How does a protein get a grip on a surface where oily side chains sit right beside charged ones? Our target, a thermonuclease family protein from Fusobacteriaceae, offers a methionine, a phenylalanine and a tyrosine among lysines and glutamates. A binder has to cover the nonpolar atoms while leaving the polar ones either water or a partner.

Here is the target, possibly one domain of the full protein: MLAQTITGNVSYVSDGDTLHLVSNGEKYKIRFYGIDAPESSQDYGLEAKEFVMERVFGKPVRVEVMDTDRYGRKIGKIYYGNGTYLNKEVVRAGYAWHYRQYAPNDSDIKQAEAAARSSKIGLWRSSSPGLSQITCKLDS

And here is our starting minibinder, 66 residues long: NEAERRLSIMMDLAIEIRDKGAFKELIELQDEKHELSEKVDNGEVDIDLEKYDKVISYFLKLLKEN

Folding the sequences together gives this model.
């Protein structure tokens, strides 16, 4: 049994990990496999939404369906352009976390999160440069 | 459809403008269209395409007035 693939044009982007597409006249709600992005009202939520819209809004994408949730939403890996893995790119840009519970072994997403974290971008921007341990010998 | 085509054109223009205000206006129109379509059983909405065309014209003007 091979995974289902859906191809269609993106008609709506809800946030950094959810979009809608139209395939053969049918609308599909797609959750991005293996990632968790901030809601559009949370810090970096609008930036994550913007990142996704800039890349795929109104354009064709290919979705490899990994699962269907209890509400009928497809959970999938989204590819655009010349085979670029959008889920990975959102994490690499610092606009989503690796959702380890459902994708513990996706090395692309895992490495993308590590790279974003080490580059201190997006969600990781507020971290101090490097692991700076504040050793305060003058307590209180 | 024609509303989706116009939103796609707006997205392309917003990228060229590189202005958060242009992008936020596009998001508001996208969200408005989505909310209207959720209230209709078949998802078909009568979008005011003239409103979208006015926004496109405004975006084009912004690109000329750098």
């Amino acid at each position: 049994m091979l995974a289902q693939t859906i191809t269609g044009n993106v008609s709506y982007v809800s946030d950094g990990d959810t979009l809608h597409l139209v395939s053969n006249g049918e609308k599909y709600k797609i959750r991005f496999y293996g990632i968790d992005a901030p809601e559009s009202s949370q810090d970096y939520g609008l930036e994550a939404k913007e990142f996704v819209m800039e890349r795929v809004f109104g354009k064709p994408v290919r979705v490899e369906v990994m699962d269907t949730d209890r509400y009928g939403r497809k959970i999938g890996k989204i590819y655009y352009g010349n085979g670029t893995y959008l889920n990975k790119e959102v994490v690499r840009a610092g606009y989503a976390w690796h959702y380890r519970q459902y994708a513990p072994n996706d090395s692309d997403i895992k490495q993308a999160e590590a790279a974003a974290r080490s580059s201190k971008i997006g969600l990781w921007r507020s971290s101090s440069p490097g692991l700076s341990q504040i050793t305060c010998k003058l307590d209180s | 459809n024609e509303a989706e085509r116009r939103l796609s054109i707006m997205m392309d223009l917003a990228i060229e403008i590189r202005d958060k205000g242009a992008f936020k206006e596009l998001i508001e129109l996208q969200d408005e269209k989505h909310e209207l379509s959720e209230k209709v059983d078949n998802g078909e909405v009568d979008i005011d395409l003239e409103k979208y065309d006015k926004v496109i014209s405004y975006f084009l003007k912004l690109l000329k007035e750098n």

Every structure and binding outcome we discuss is computed, not measured.

At the start, the binder's first helix lays Leu7, Met11 and Ile15 across the target's Met53, Glu54 and Phe57. Its second helix, from Phe23 to His34, runs over the same target helix and on to Tyr12, in a neighboring strand. At each step, a script mutates the running best.

## Step 1: I15F

We begin in the first helix with I15F, which is predicted to diminish binding. The binder's Ile15 rests against the target's Glu54, whereas the variant cannot be placed reliably. A rigid ring may simply fit that spot less well. We keep the starting design.

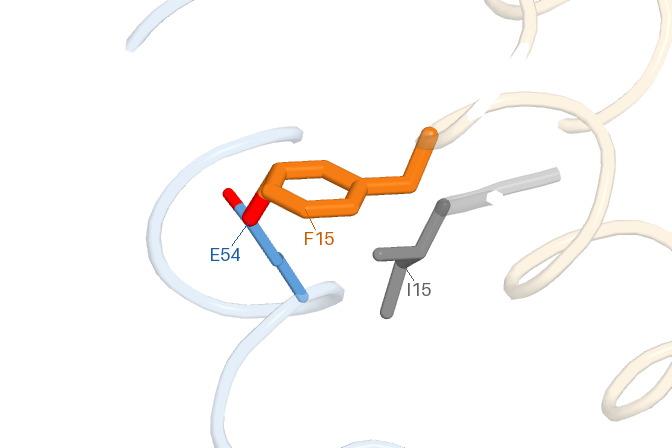
I15F beside the target's Glu54, with the old side chain in gray, the new one in orange and the target in blue. The close-ups each come from a single predicted structure, whose polar contacts are dashed; the text counts only contacts that most of the models share.

## Step 2: I27W and H34Y

Next come I27W and H34Y in the second helix, and predicted binding is much weaker. The binder's Ile27 lies against target Met53, and its His34 against target Tyr12. With both enlarged, no dependable complex emerges. Crowding is plausible, but we cannot assign it to either mutation.

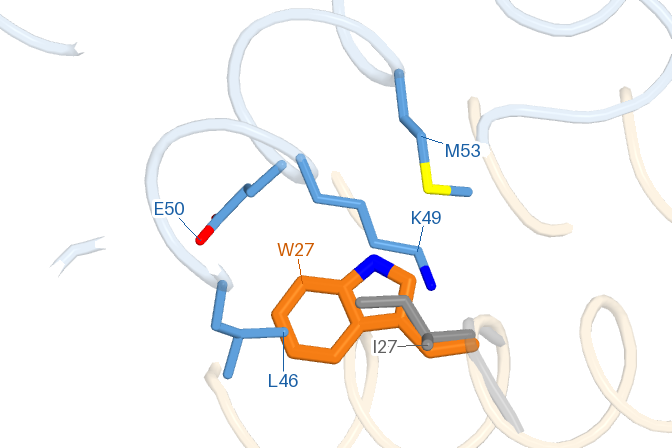
I27W overlaid on the earlier pose, with the target's Leu46, Lys49, Glu50 and Met53.

## Step 3: L26W

L26W, also in the second helix, comes out behind in the prediction. The binder's Leu26 makes a nonpolar contact with target Met53, and tryptophan leaves the docking uncertain. Tryptophan is hydrophobic too, so the likely trouble is size or shape.

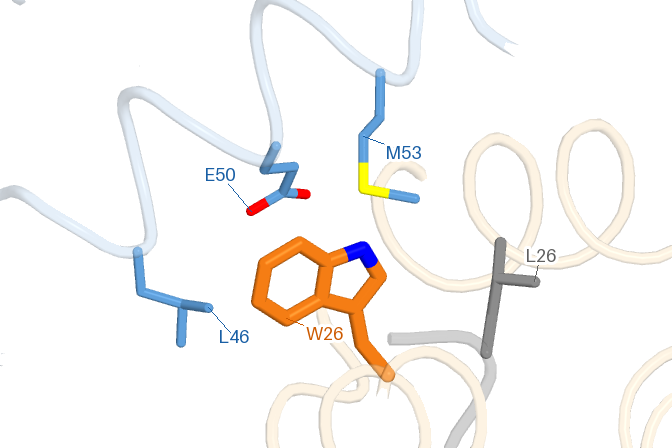
L26W on the earlier pose, near the target's Leu46, Glu50 and Met53.

## Step 4: E4H and H34L

With E4H and H34L, predicted affinity decreases. Glu4, early in the binder's first helix, only grazes target Ser11, while the binder's His34 leans on target Tyr12. The variant has no trustworthy placement. Leucine may be a poorer partner for tyrosine than a flat histidine ring, though the pairing prevents a firm attribution.

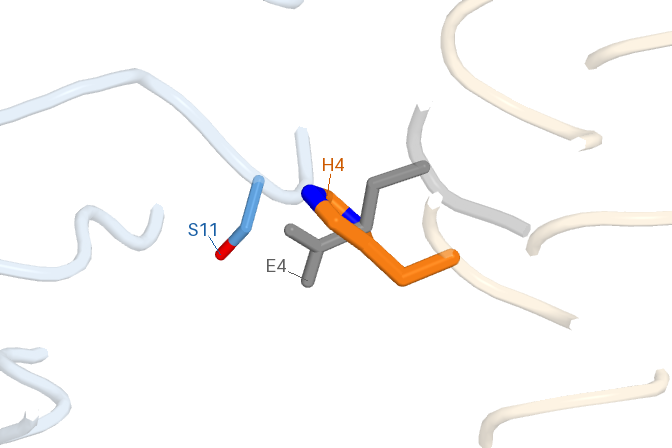
E4H next to the target's Ser11.

## Step 5: Q30L

Q30L, midway along the second helix, leaves predicted binding about the same. The binder's Gln30 touches the target's Tyr12, Met53 and Phe57 and hydrogen-bonds to its backbone at Val13. Leucine has no polar tip and retains only the Phe57 contact. Meanwhile, binder Asp31 gains a hydrogen bond to target Tyr12, which may offset the loss. The starting design remains the running best.

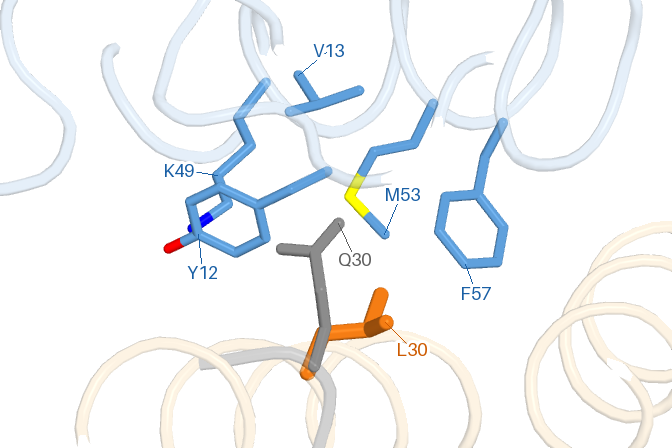
Q30L among the target's Tyr12, Val13, Lys49, Met53 and Phe57.

## Step 6: D53G

D53G, in the binder's third helix, is predicted to boost binding greatly. Neither the aspartate nor the glycine makes lasting contact with the target, yet the binder shifts position. Its Ala14 and Arg18 now meet target Phe57, with Arg18 also hydrogen-bonding to that residue's backbone. In exchange, binder Leu7 leaves Phe57, and binder Met11 leaves the target's Met53 and Glu54.

Glycine removes a charge and loosens the backbone, so perhaps the helices settle differently, but the contacts do not tell us why the shift happens. This becomes the running best.

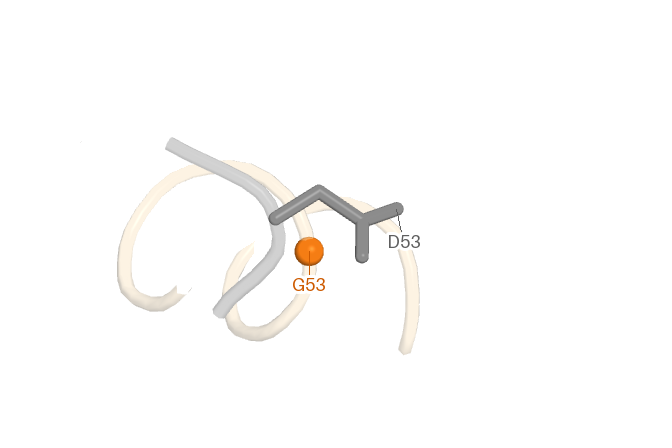
D53G with the old binder overlaid on the new pose, and no target residue close enough to draw.

## Step 7: F23L and K33Y

Adding F23L and K33Y in the second helix makes predicted binding far weaker. In the running best, binder Phe23 spreads across the target's Glu50, Met53 and Glu54, and binder Lys33 hydrogen-bonds to the target backbone at Ser11. The variant finds no convincing orientation. Losing either the ring or the lysine could be responsible.

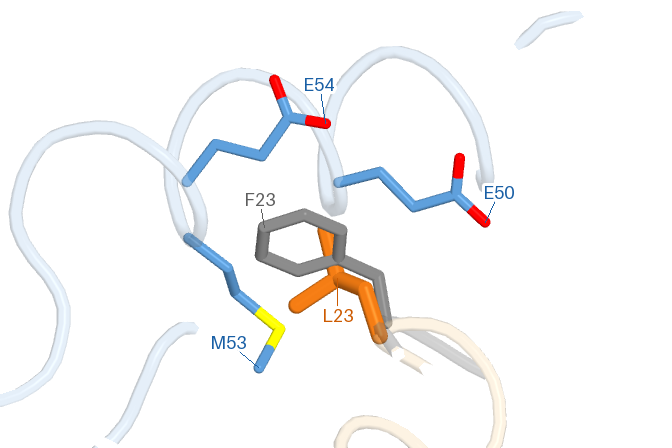
F23L facing the target's Glu50, Met53 and Glu54.

## Step 8: E38N

Farther along that helix, E38N leaves predicted affinity essentially unchanged. The binder's Glu38 forms a salt bridge with target Lys27, while the shorter, neutral asparagine holds no persistent contact. This bridge seems to add little, perhaps because water competes well for both charges. We stay with glutamate.

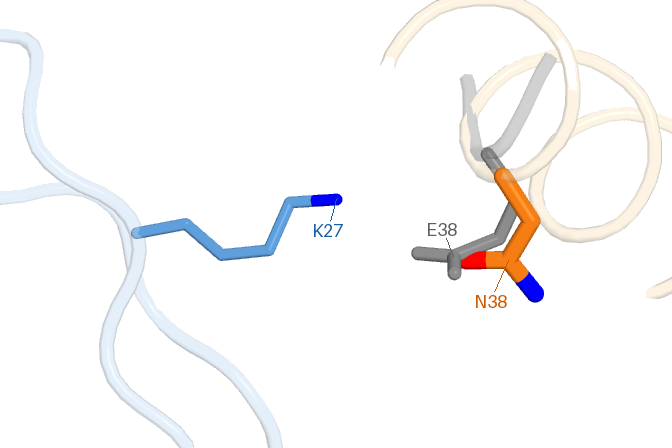
E38N and the target's Lys27.

## Step 9: I27N and Q30F

The pair I27N and Q30F comes out far behind in the prediction. Binder Ile27 covers the target's Lys49, Glu50 and Met53, and binder Gln30 reaches among the target's Tyr12, Met53 and Phe57 to its Val13 backbone. The variant's position is unresolved. One mutation puts a polar amide against methionine and the other replaces a hydrogen-bonding group with a bulky ring, so either could be costly.

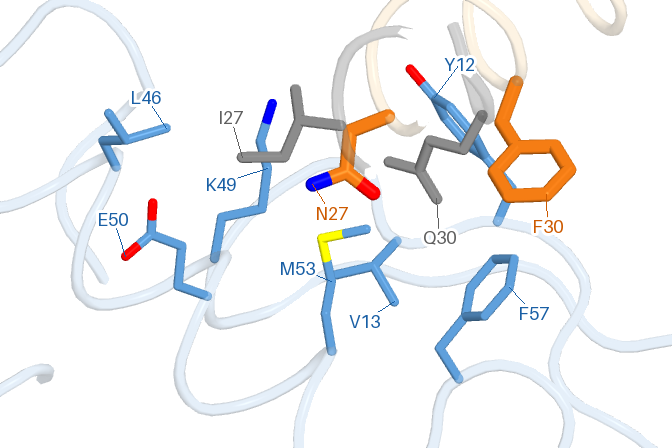
I27N and Q30F on the earlier pose, with target residues including Tyr12, Val13, Met53 and Phe57.

## Step 10: N1D and K33Y

With N1D and K33Y, predicted affinity decreases sharply. The binder's terminal Asn1 has no regular partner on the target, whereas its Lys33 bonds to the backbone of target Ser11. No reliable complex is found for the variant. Suspicion falls on K33Y, shared with step 7, since a stiff tyrosine may be unable to mimic lysine's flexible reach.

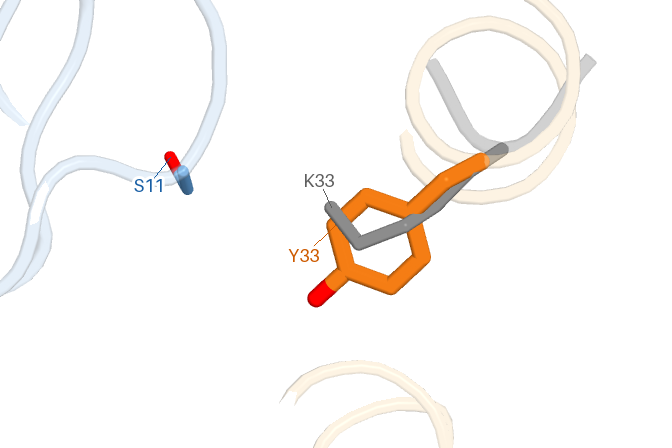
K33Y beside the target's Ser11.

## Step 11: F23L

Now F23L comes alone, and it is predicted to diminish binding severely. Phenylalanine spans the target's Glu50, Met53 and Glu54, but with leucine the binder has no well-defined seat. So this mutation suffices for a large loss like that of step 7. A broad ring probably covers the methionine and the glutamates' carbon stems better than leucine can.

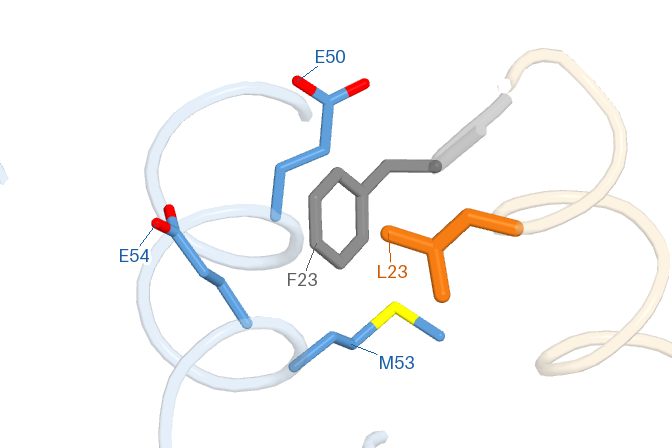
F23L overlaid on the earlier pose, against the target's Glu50, Met53 and Glu54.

## Step 12: I17L and S57E

I17L in the first helix and S57E in the third together come out ahead in the prediction. Neither binder position consistently touches the target, before or after. Elsewhere, binder Asp31 gains a hydrogen bond to target Tyr12, although that bond also appears in step 5 without a net benefit.

Leucine and glutamate generally suit helices better than isoleucine and serine, so a steadier fold is one possible explanation. We cannot divide the credit, and both mutations join D53G in the running best.

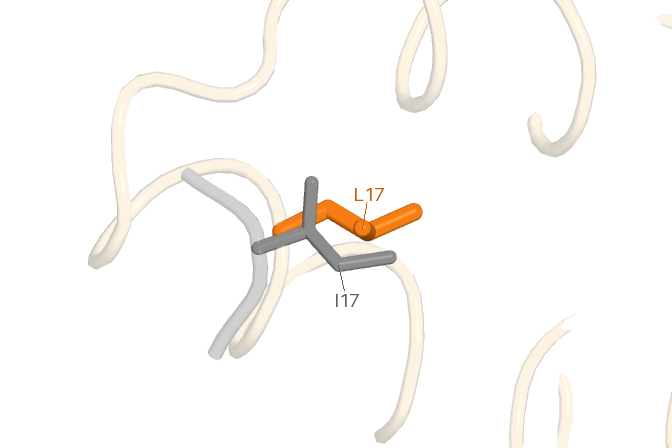
I17L, with no target residue near enough to show.

## Step 13: F23L

On this updated binder, F23L makes predicted binding much weaker. Binder Phe23 still lies over the target's Glu50, Met53 and Glu54, and leucine again leaves the arrangement in doubt. The mutations from step 12 evidently do not make up for the ring.

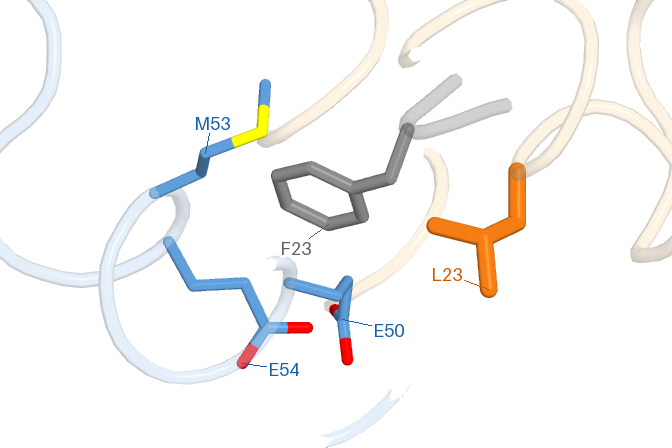
F23L with the target's Glu50, Met53 and Glu54.

## Step 14: S8E and K33Y

Combine S8E with K33Y, and predicted affinity decreases steeply. Ser8, in the binder's first helix, has no sustained target contact, while binder Lys33 supplies the bond to target Ser11. The variant cannot be docked with any certainty. K33Y is again the common thread, although it comes with a companion here too.

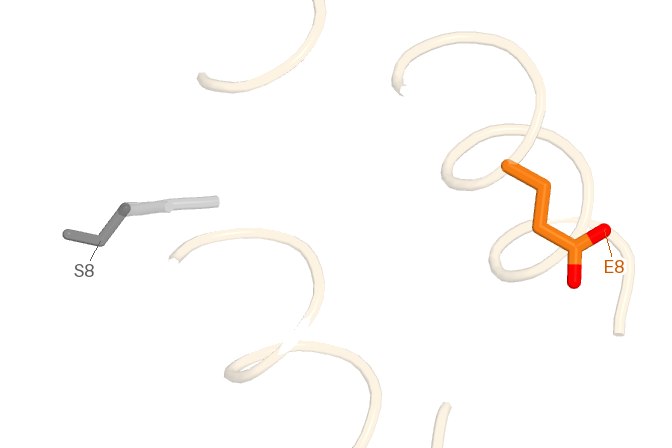
S8E on the earlier pose, with no target residue within drawing distance.

## Step 15: F23Q

F23Q comes out far behind in the prediction. The ring's contacts with the target's Glu50, Met53 and Glu54 give way to an ill-defined complex. Glutamine could in principle hydrogen-bond to a glutamate, yet like leucine it is a poor substitute. Both results suggest that this spot favors a large, flat, nonpolar face.

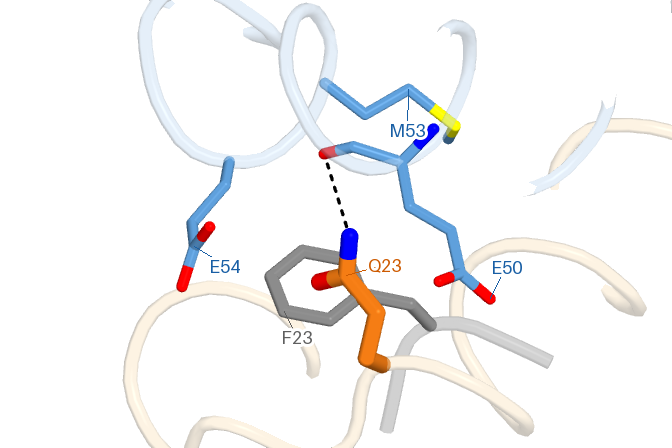
F23Q opposite the target's Glu50, Met53 and Glu54.

## Step 16: R18Y and H34N

R18Y with H34N is predicted to diminish binding greatly. Binder Arg18 hydrogen-bonds to the backbone of target Phe57 and lies along both that residue and target Lys59, while binder His34 meets target Tyr12. The variant yields no credible binding geometry. Removing arginine should relieve repulsion from Lys59, but any such benefit appears outweighed by losses at one or both positions.

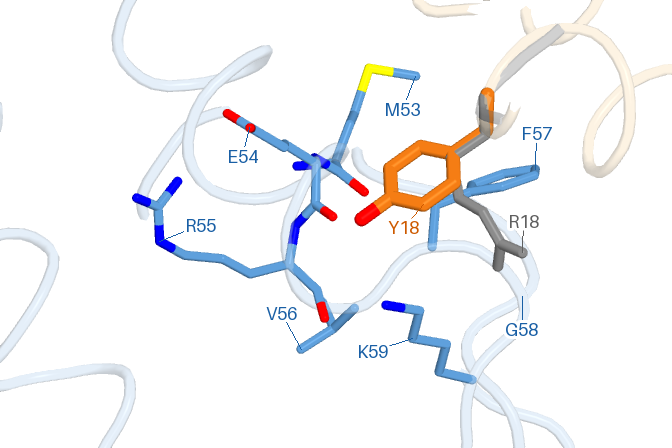
R18Y on the earlier pose, beside the target segment from Met53 to Lys59.

## Step 17: S8E

S8E by itself leaves predicted binding about level. Neither serine nor glutamate engages the target steadily, and the mutation is not carried forward. This does help us read step 14: K33Y is very likely the cause of that loss, even though it is never tested alone.

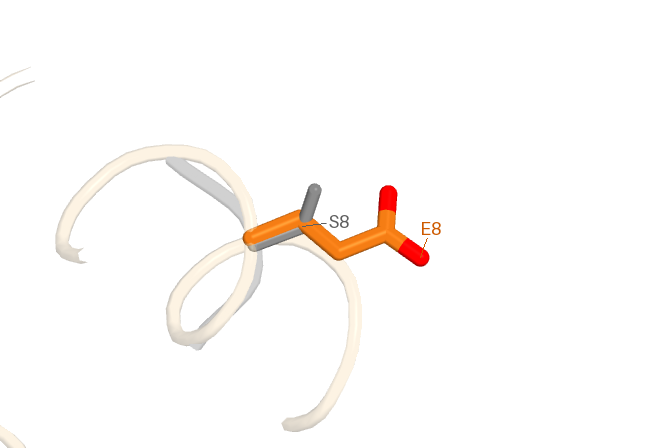
S8E, with no target residue close enough to appear.

## The overall best

The best design comes from step 12 and carries I17L, D53G and S57E. Its predicted binding is far stronger than the starting design's, and its interface is modelled with confidence.

Here is its sequence: NEAERRLSIMMDLAIELRDKGAFKELIELQDEKHELSEKVDNGEVDIDLEKYGKVIEYFLKLLKEN

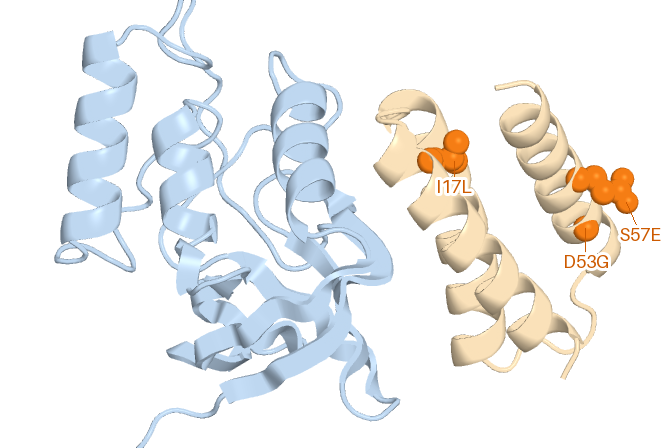
The whole final complex, with the target in pale blue, the binder in pale orange and the side chains that differ from the start as orange spheres.

So what does this target want? The predictions favor a closely fitted nonpolar cover for its Met53 and Phe57. The binder's Phe23, Leu26 and Ile27 cover the methionine, and its Met11, Ala14, Arg18 and Leu26 meet the phenylalanine. The clearest preference is for an aromatic ring at binder position 23.

Around that patch, the predictions favor keeping side chains that can hydrogen-bond to the target's backbone: binder Arg18 to Phe57, Gln30 to Val13 and Lys33 to Ser11. The binder's His34 and Asp31 attend to target Tyr12. The case for Arg18, Ile27, Lys33 and His34 rests on paired mutations, and position 30 tolerates leucine. Farther out, the binder's Ser37, Glu38 and Asp41 offer polar and acidic partners to target Lys27, though the Glu38 charge appears dispensable.

Positions away from the interface deserve attention, since all the retained mutations lie there. At the interface itself, the predictions favor avoiding leucine or glutamine at binder position 23, bulky rings at 15 and 26, and probably tyrosine at 33.